Antibody mutations against a DUF4087 protein

The target is a DUF4087 domain-containing protein from Pseudomonadota, possibly a single domain of it: MRKFLPLAILILSSYVFASELRCGWLQNPIPANQWLIDKDGTWDISLEGGYSAPGIEKLKDFPDDQFVKTNGNYGYGCSCNRVDVNKSDKKVTKIYSSKILPLSRYETDKTLPKP

Its site spans loops, strands and helices, mixing lysines and arginines with hydrophobic and acidic residues.

The starting binder is an antibody Fv: VH: EVQLVESGGGLVQPGGSLRLSCAASGFTFSDYDMNWVRQAPGKGLEWVGEIDSKKYGYTTHYAESVKGRFTISRDDSKNSLYLQMNSLKTEDTAVYYCARELGYDKDTGEFQYGFDPWGQGTTVTVSS VL: DIVMTQTPLSLSVTPGQPASISCKSSQSFDELEGFTLLNWVLQKPGQSPQRLIYEASKRASGVPDRFSGSGSGTDFTLKISRVEAEDVGVYYCMQVLDEYTFGQGTKLEIK

Folding the sequences together gives this model.
Amino acid sequence: MRKFLPLAILILSSYVFASELRCGWLQNPIPANQWLIDKDGTWDISLEGGYSAPGIEKLKDFPDDQFVKTNGNYGYGCSCNRVDVNKSDKKVTKIYSSKILPLSRYETDKTLPKP
Amino acid sequence: EVQLVESGGGLVQPGGSLRLSCAASGFTFSDYDMNWVRQAPGKGLEWVGEIDSKKYGYTTHYAESVKGRFTISRDDSKNSLYLQMNSLKTEDTAVYYCARELGYDKDTGEFQYGFDPWGQGTTVTVSS
Amino acid sequence: DIVMTQTPLSLSVTPGQPASISCKSSQSFDELEGFTLLNWVLQKPGQSPQRLIYEASKRASGVPDRFSGSGSGTDFTLKISRVEAEDVGVYYCMQVLDEYTFGQGTKLEIK
């Protein structure tokens, strides 16, 4: 049986990923679980026992006054991150850079869900 | 009191190599990300690359124009930043500045993203 | 890369008169409304660059209050309310959002 090489592979190979700037809540509520919440939804960065986006070490540690502790030393802050994403999986696939934003930046931003 | 002083510039042929140094004083060097910026004769400023502070594992990032040819390193025990330039091209001719990157200042609570201070620069000329 | 475009590239001003320099980015800073990662940098003749304005509108330490920055989205402006002889040099806008890119520079001269 001749396997048809799907045209989708050629479409995907012409699918040139440009990095994107995504800003919002950087959540880390429990160990090894991180995701970014922005205006377009939730983007996984790491999952316990499995996935960890290449470049995760580029995420900056939040100062105490720019971080909300929700579970011991875990919680959330605000950041802007240059990333590649997989939109169908809602995953961050590479992190190029990260900058900490003031917590107040998104407290009144109606385009974001509450953290 | 905060100072950056570049050195190591000179005349080099295309394809050659050169190593620049930047001596820092007046601040805790290991706490800051550091950058190289260049300015070709009669032209504007162009970012070359950065190296993260000790806390972030000395990770480096480079402009596309120098990627694979230039290497940034630092020695925190000597308060020194370095730029190793290999496979030099005539378009690499410039004054090279080092710059301290500012970010969140935990002492003042200010977000001061940008470069302060800049060094005085060192001239690299790539010519046959 | 985020491209920063300055106008004018050269400006000749009578002392005591105002000056205005425009900077446009190829990418909107609207995602960062209220916290804008844009700097202005001054390079005086024969000197190294020095930071003038950060966060689009905040003056660096020691910068006179005749300098002001404003703008949002893609459009930013540096204004000097009364130009003095010490203000001569080249002014660069600089985005600090992702990597670092500079405008072409605006040379300010005294008539």

Binder residues are marked HC or LC for heavy or light chain, and unmarked residues are the target's. Numbering is sequential along each chain. Initially, the HC meets the Lys60 to Gln66 loop, the LC reaches Leu21, Lys39, Cys80, Arg82 and Arg105, and both touch the Lys99 to Pro102 stretch. All structures and binding effects here are computed rather than measured.

The first mutant changes HC Glu101 to Asp, and its predicted affinity, set against the starting design, comes out ahead. The shorter acid gives up a salt bridge to Lys99 and finds no lasting partner. Elsewhere, HC contacts with Asp61 are lost, while LC Leu97 settles against Cys80 and LC Asp98 against Leu21. This trade does not clearly explain the gain. The mutant becomes the parent, on which further mutations are made.

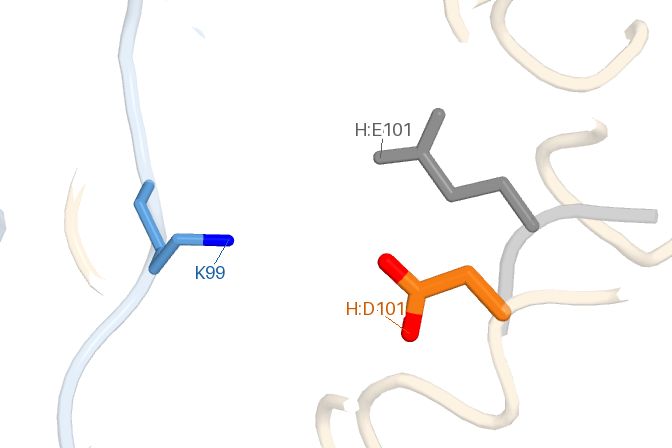
HC Glu101 to Asp beside Lys99, with the old side chain gray, the new one orange and the target blue. Each close-up shows one of several predicted models, with close polar atoms joined by dashes; the discussion ignores those that don't recur across predictions.

With HC Tyr56 to Ser, the binder is expected to bind about as tightly as the parent. The ring lies against Lys60 and Ile100, whereas serine only grazes Lys60 and Asp61, suggesting that the ring contributes little. The parent stays.

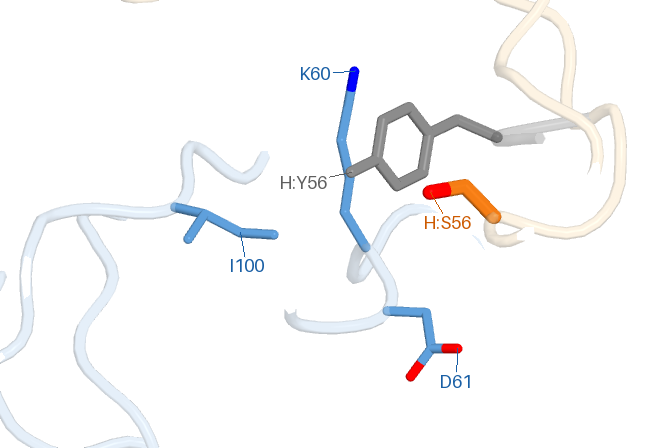
HC Tyr56 to Ser, with Lys60, Asp61 and Ile100.

The mutant combining LC Glu31 to Asp and LC Glu99 to Tyr gains predicted binding strength over the parent. LC Asp31 keeps the salt bridge to Lys39 and backbone hydrogen bond to Arg105, adding a backbone bond to Tyr106 and packing against Cys23. LC Tyr99, replacing an acid with no stable contact, hydrogen-bonds to the Tyr96 backbone and rests on Ser97. LC Tyr100 loses its bond to Lys99. Either mutation could account for the gain, and both pass into the new parent.

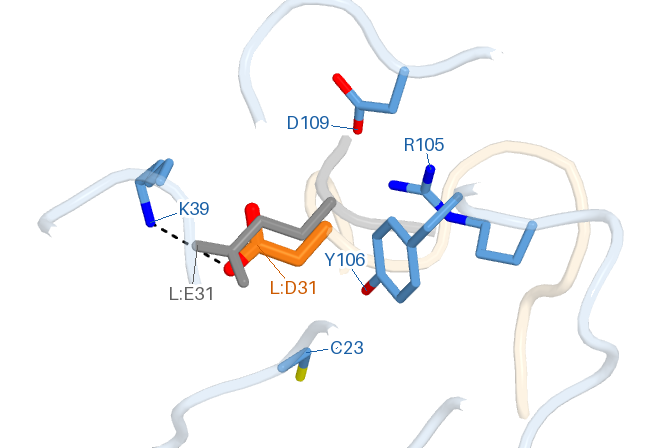
LC Glu31 to Asp, with Cys23, Lys39, Arg105, Tyr106 and Asp109.

For LC Phe35 to Val, modelled affinity comes out far behind the parent's. Phenylalanine covers Leu101 and Pro102, but valine reaches only the proline, and LC Asp31 loses its bond to Tyr106. A small hydrophobic side chain seems insufficient for this patch.

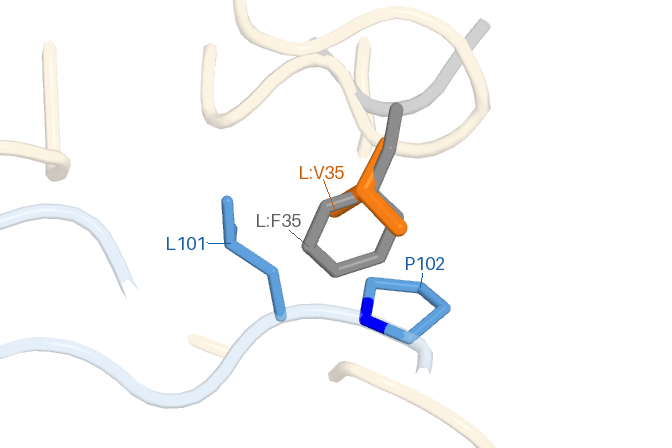
LC Phe35 to Val, with Leu101 and Pro102.

With LC Leu37 to Arg, the binder is expected to bind much less tightly. Leucine sits against Lys99, so arginine may bring unwelcome bulk and like charge to that lysine. The mutant cannot be placed reliably on the target, leaving its contacts unknown.

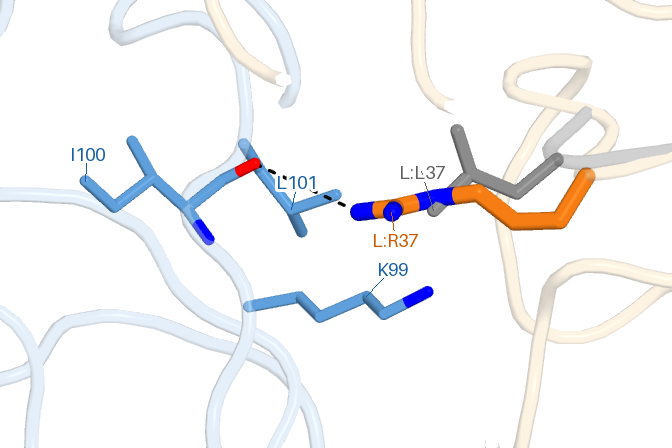
LC Leu37 to Arg, with Lys99, Ile100 and Leu101.

The interaction modelled for LC Val96 to Ile loses strength against the parent. Valine makes a backbone hydrogen bond to Lys99, which isoleucine only brushes. The extra methyl group may push the backbone out of position.

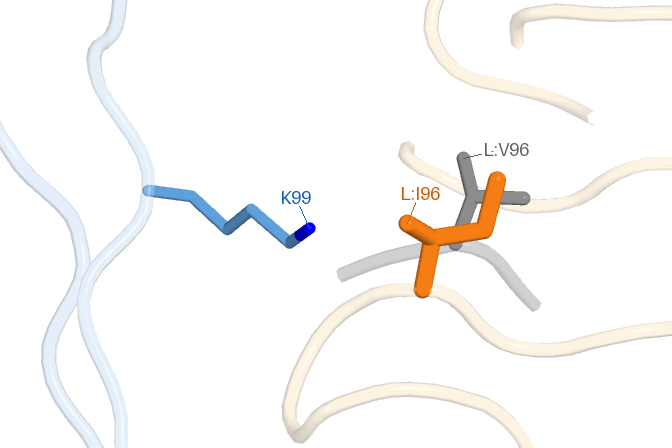
LC Val96 to Ile, with Lys99.

The predicted affinity of the HC Lys55 to Thr mutant comes out roughly even with the parent's. Lysine only skims Asp61, Phe62 and Pro63, and threonine makes no persistent contact, so there is apparently little to lose. The parent keeps its lysine.

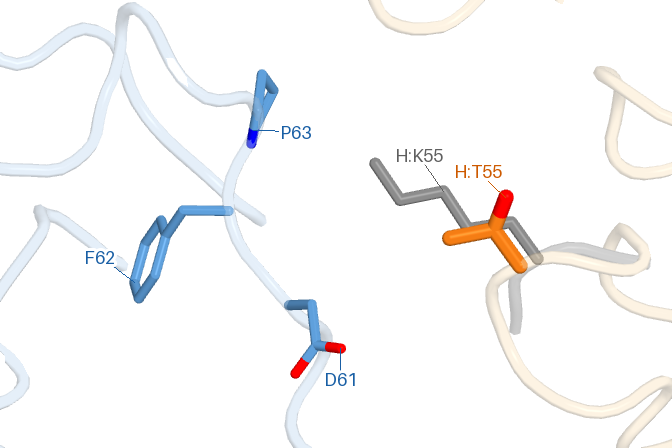
HC Lys55 to Thr, with Asp61, Phe62 and Pro63.

With LC Leu32 to Gly and LC Asp98 to Ser together, binding is expected to be far weaker. Glycine gives up leucine's packing against Cys80 and Leu101 and hardly reaches Arg105. Serine hydrogen-bonds to Arg82 and Ser97 but cannot replace the salt bridge to Arg82. LC Asp31 also trades its Lys39 salt bridge and both backbone bonds for a salt bridge to Arg105, suggesting a rearranged loop. The cost cannot be assigned to either mutation alone.

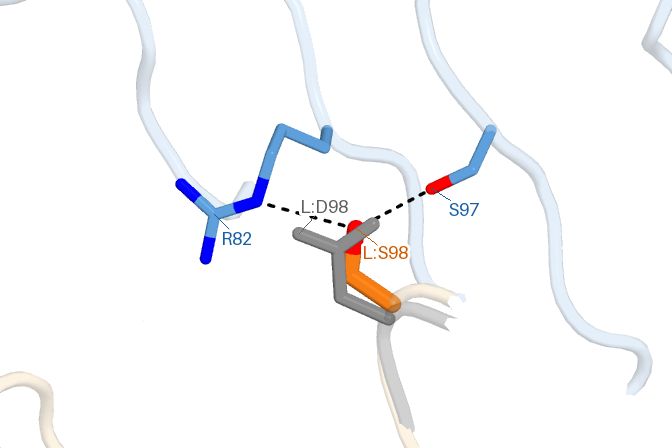
LC Asp98 to Ser, with Arg82 and Ser97.

The interaction computed for LC Phe35 to Thr loses a great deal of strength. Threonine makes a backbone hydrogen bond to Arg105 but no longer covers Leu101 or Pro102, and HC Asp33 loses its salt bridge to Lys60. As with valine, the missing broad nonpolar face is the likely cause.

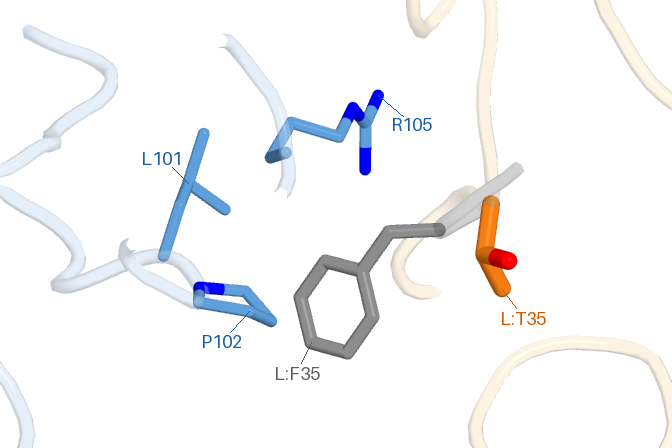
LC Phe35 to Thr, with Leu101, Pro102 and Arg105.

For LC Val96 to Gln, predicted affinity falls far behind the parent's. No dependable bound structure emerges, so the fate of the backbone bond to Lys99 is unknown. Taken with isoleucine, this suggests a position suited to a compact side chain.

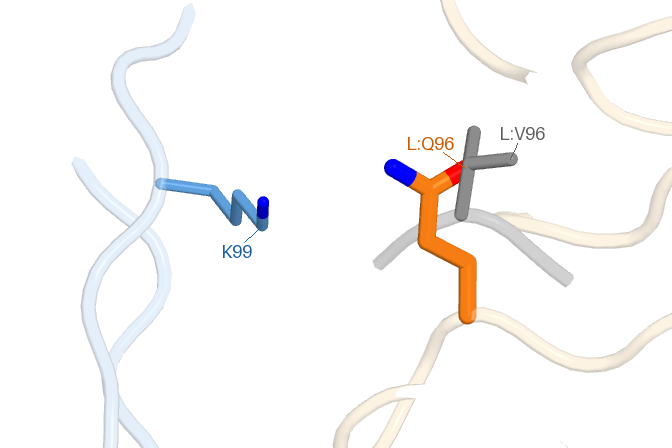
LC Val96 to Gln, with Lys99.

With HC Tyr113 to Gln, the binder is expected to hold much less tightly. Tyrosine lies along Lys99 and hydrogen-bonds to the Ile100 backbone. Glutamine can form hydrogen bonds but probably lacks the reach and flat surface to do both jobs, although its placement is too uncertain to confirm this.

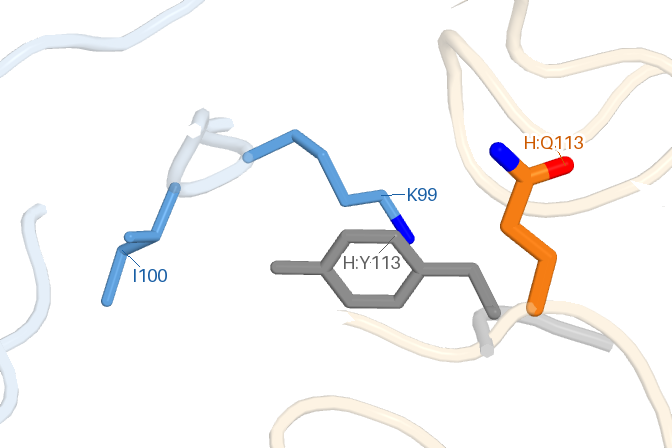
HC Tyr113 to Gln, laid onto the parent's pose, with Lys99 and Ile100.

The modelled interaction of the LC Asp98 to Gln mutant weakens sharply, and its binding geometry is unresolved. Aspartate packs against Arg82, forms a salt bridge with it and hydrogen-bonds to Ser97. Lost charge is a plausible cause, consistent with the double mutant carrying serine here, though added length may also matter.

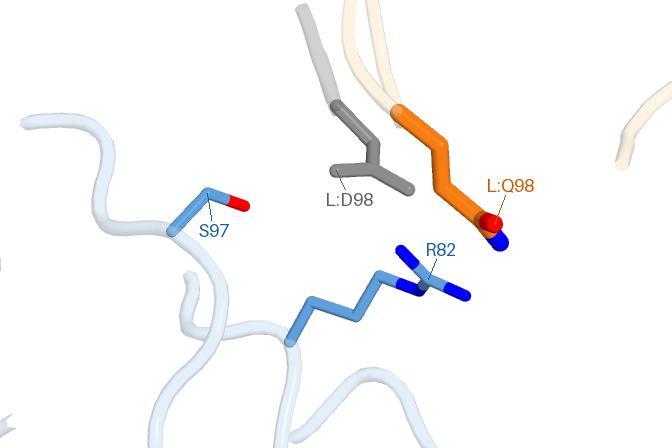
LC Asp98 to Gln, with Arg82 and Ser97.

Pairing HC Phe111 to Tyr with LC Leu97 to Asp puts predicted affinity far behind the parent's. In the parent, HC Phe111 nestles among Gln66, Ile100, Leu101 and Pro102, and LC Leu97 covers Leu21 and Cys80. Both mutations add polar groups at largely nonpolar contacts, so either could be responsible. There is no trustworthy mutant structure to inspect.

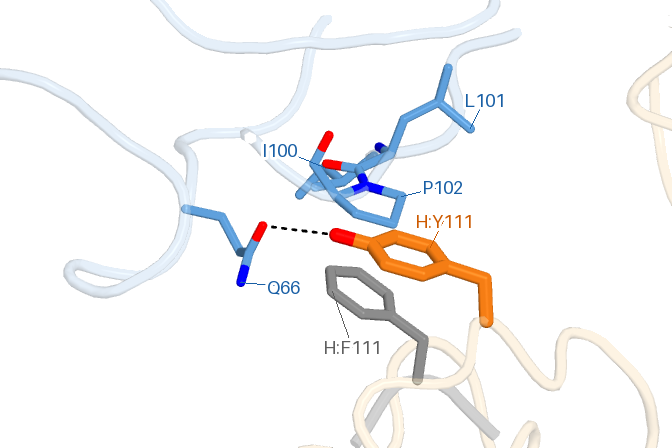
HC Phe111 to Tyr, with Gln66, Ile100, Leu101 and Pro102.

With HC Tyr56 to Asp, the binder is expected to bind more tightly. Aspartate loses the ring's packing against Asp61 but keeps the Lys60 contact and the hydrogen bond to the Asp61 backbone, which HC Lys55 now also bonds to. Since serine makes little difference in an earlier parent, the gain may reflect negative charge near Lys60, although no new salt bridge appears. The mutation is kept.

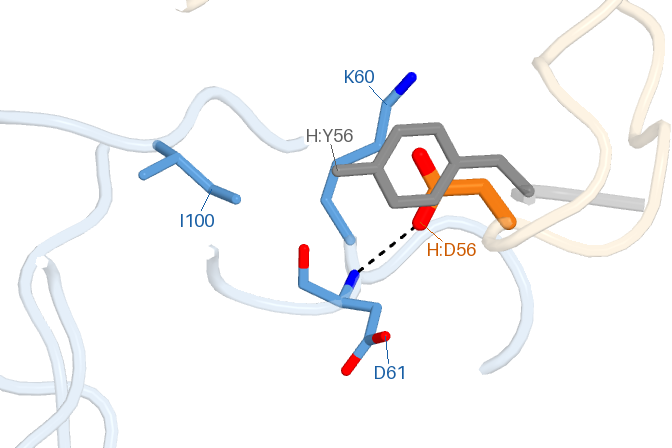
HC Tyr56 to Asp, with Lys60, Asp61 and Ile100.

This mutant is the best design overall: VH: EVQLVESGGGLVQPGGSLRLSCAASGFTFSDYDMNWVRQAPGKGLEWVGEIDSKKDGYTTHYAESVKGRFTISRDDSKNSLYLQMNSLKTEDTAVYYCARDLGYDKDTGEFQYGFDPWGQGTTVTVSS VL: DIVMTQTPLSLSVTPGQPASISCKSSQSFDDLEGFTLLNWVLQKPGQSPQRLIYEASKRASGVPDRFSGSGSGTDFTLKISRVEAEDVGVYYCMQVLDYYTFGQGTKLEIK

It carries HC Tyr56 to Asp, HC Glu101 to Asp, LC Glu31 to Asp and LC Glu99 to Tyr. Its interface is modelled with confidence, and its predicted binding is far stronger than the starting design's.

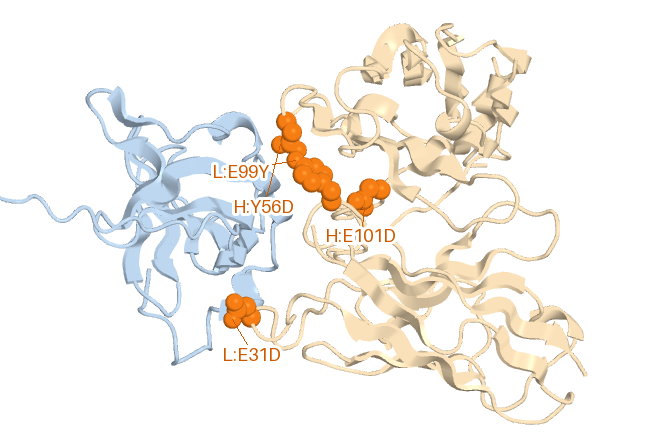
The final complex, with the target pale blue, the binder pale orange and the mutated side chains as orange spheres.

The predictions favor aromatic and hydrophobic cover for Lys99 to Pro102, from HC Phe111, HC Tyr113, LC Phe35 and LC Leu37, with compact LC Val96 supplying a backbone bond. LC Leu32 and LC Leu97 extend that cover over Cys80 and Leu21. Around it, they favor acids facing basic residues: HC Asp33, HC Asp52 and HC Asp56 at Lys60, LC Asp31 at Lys39, and LC Asp98 at Arg82. They also prefer the shorter HC Asp101, and LC Tyr99 in combination with LC Asp31. Evidence for HC Phe111, LC Leu32 and LC Leu97 likewise comes only from paired mutations. They argue against removing the central rings, adding polarity at hydrophobic contacts, enlarging LC Val96, placing positive charge beside Lys99 or neutralizing the partner of Arg82.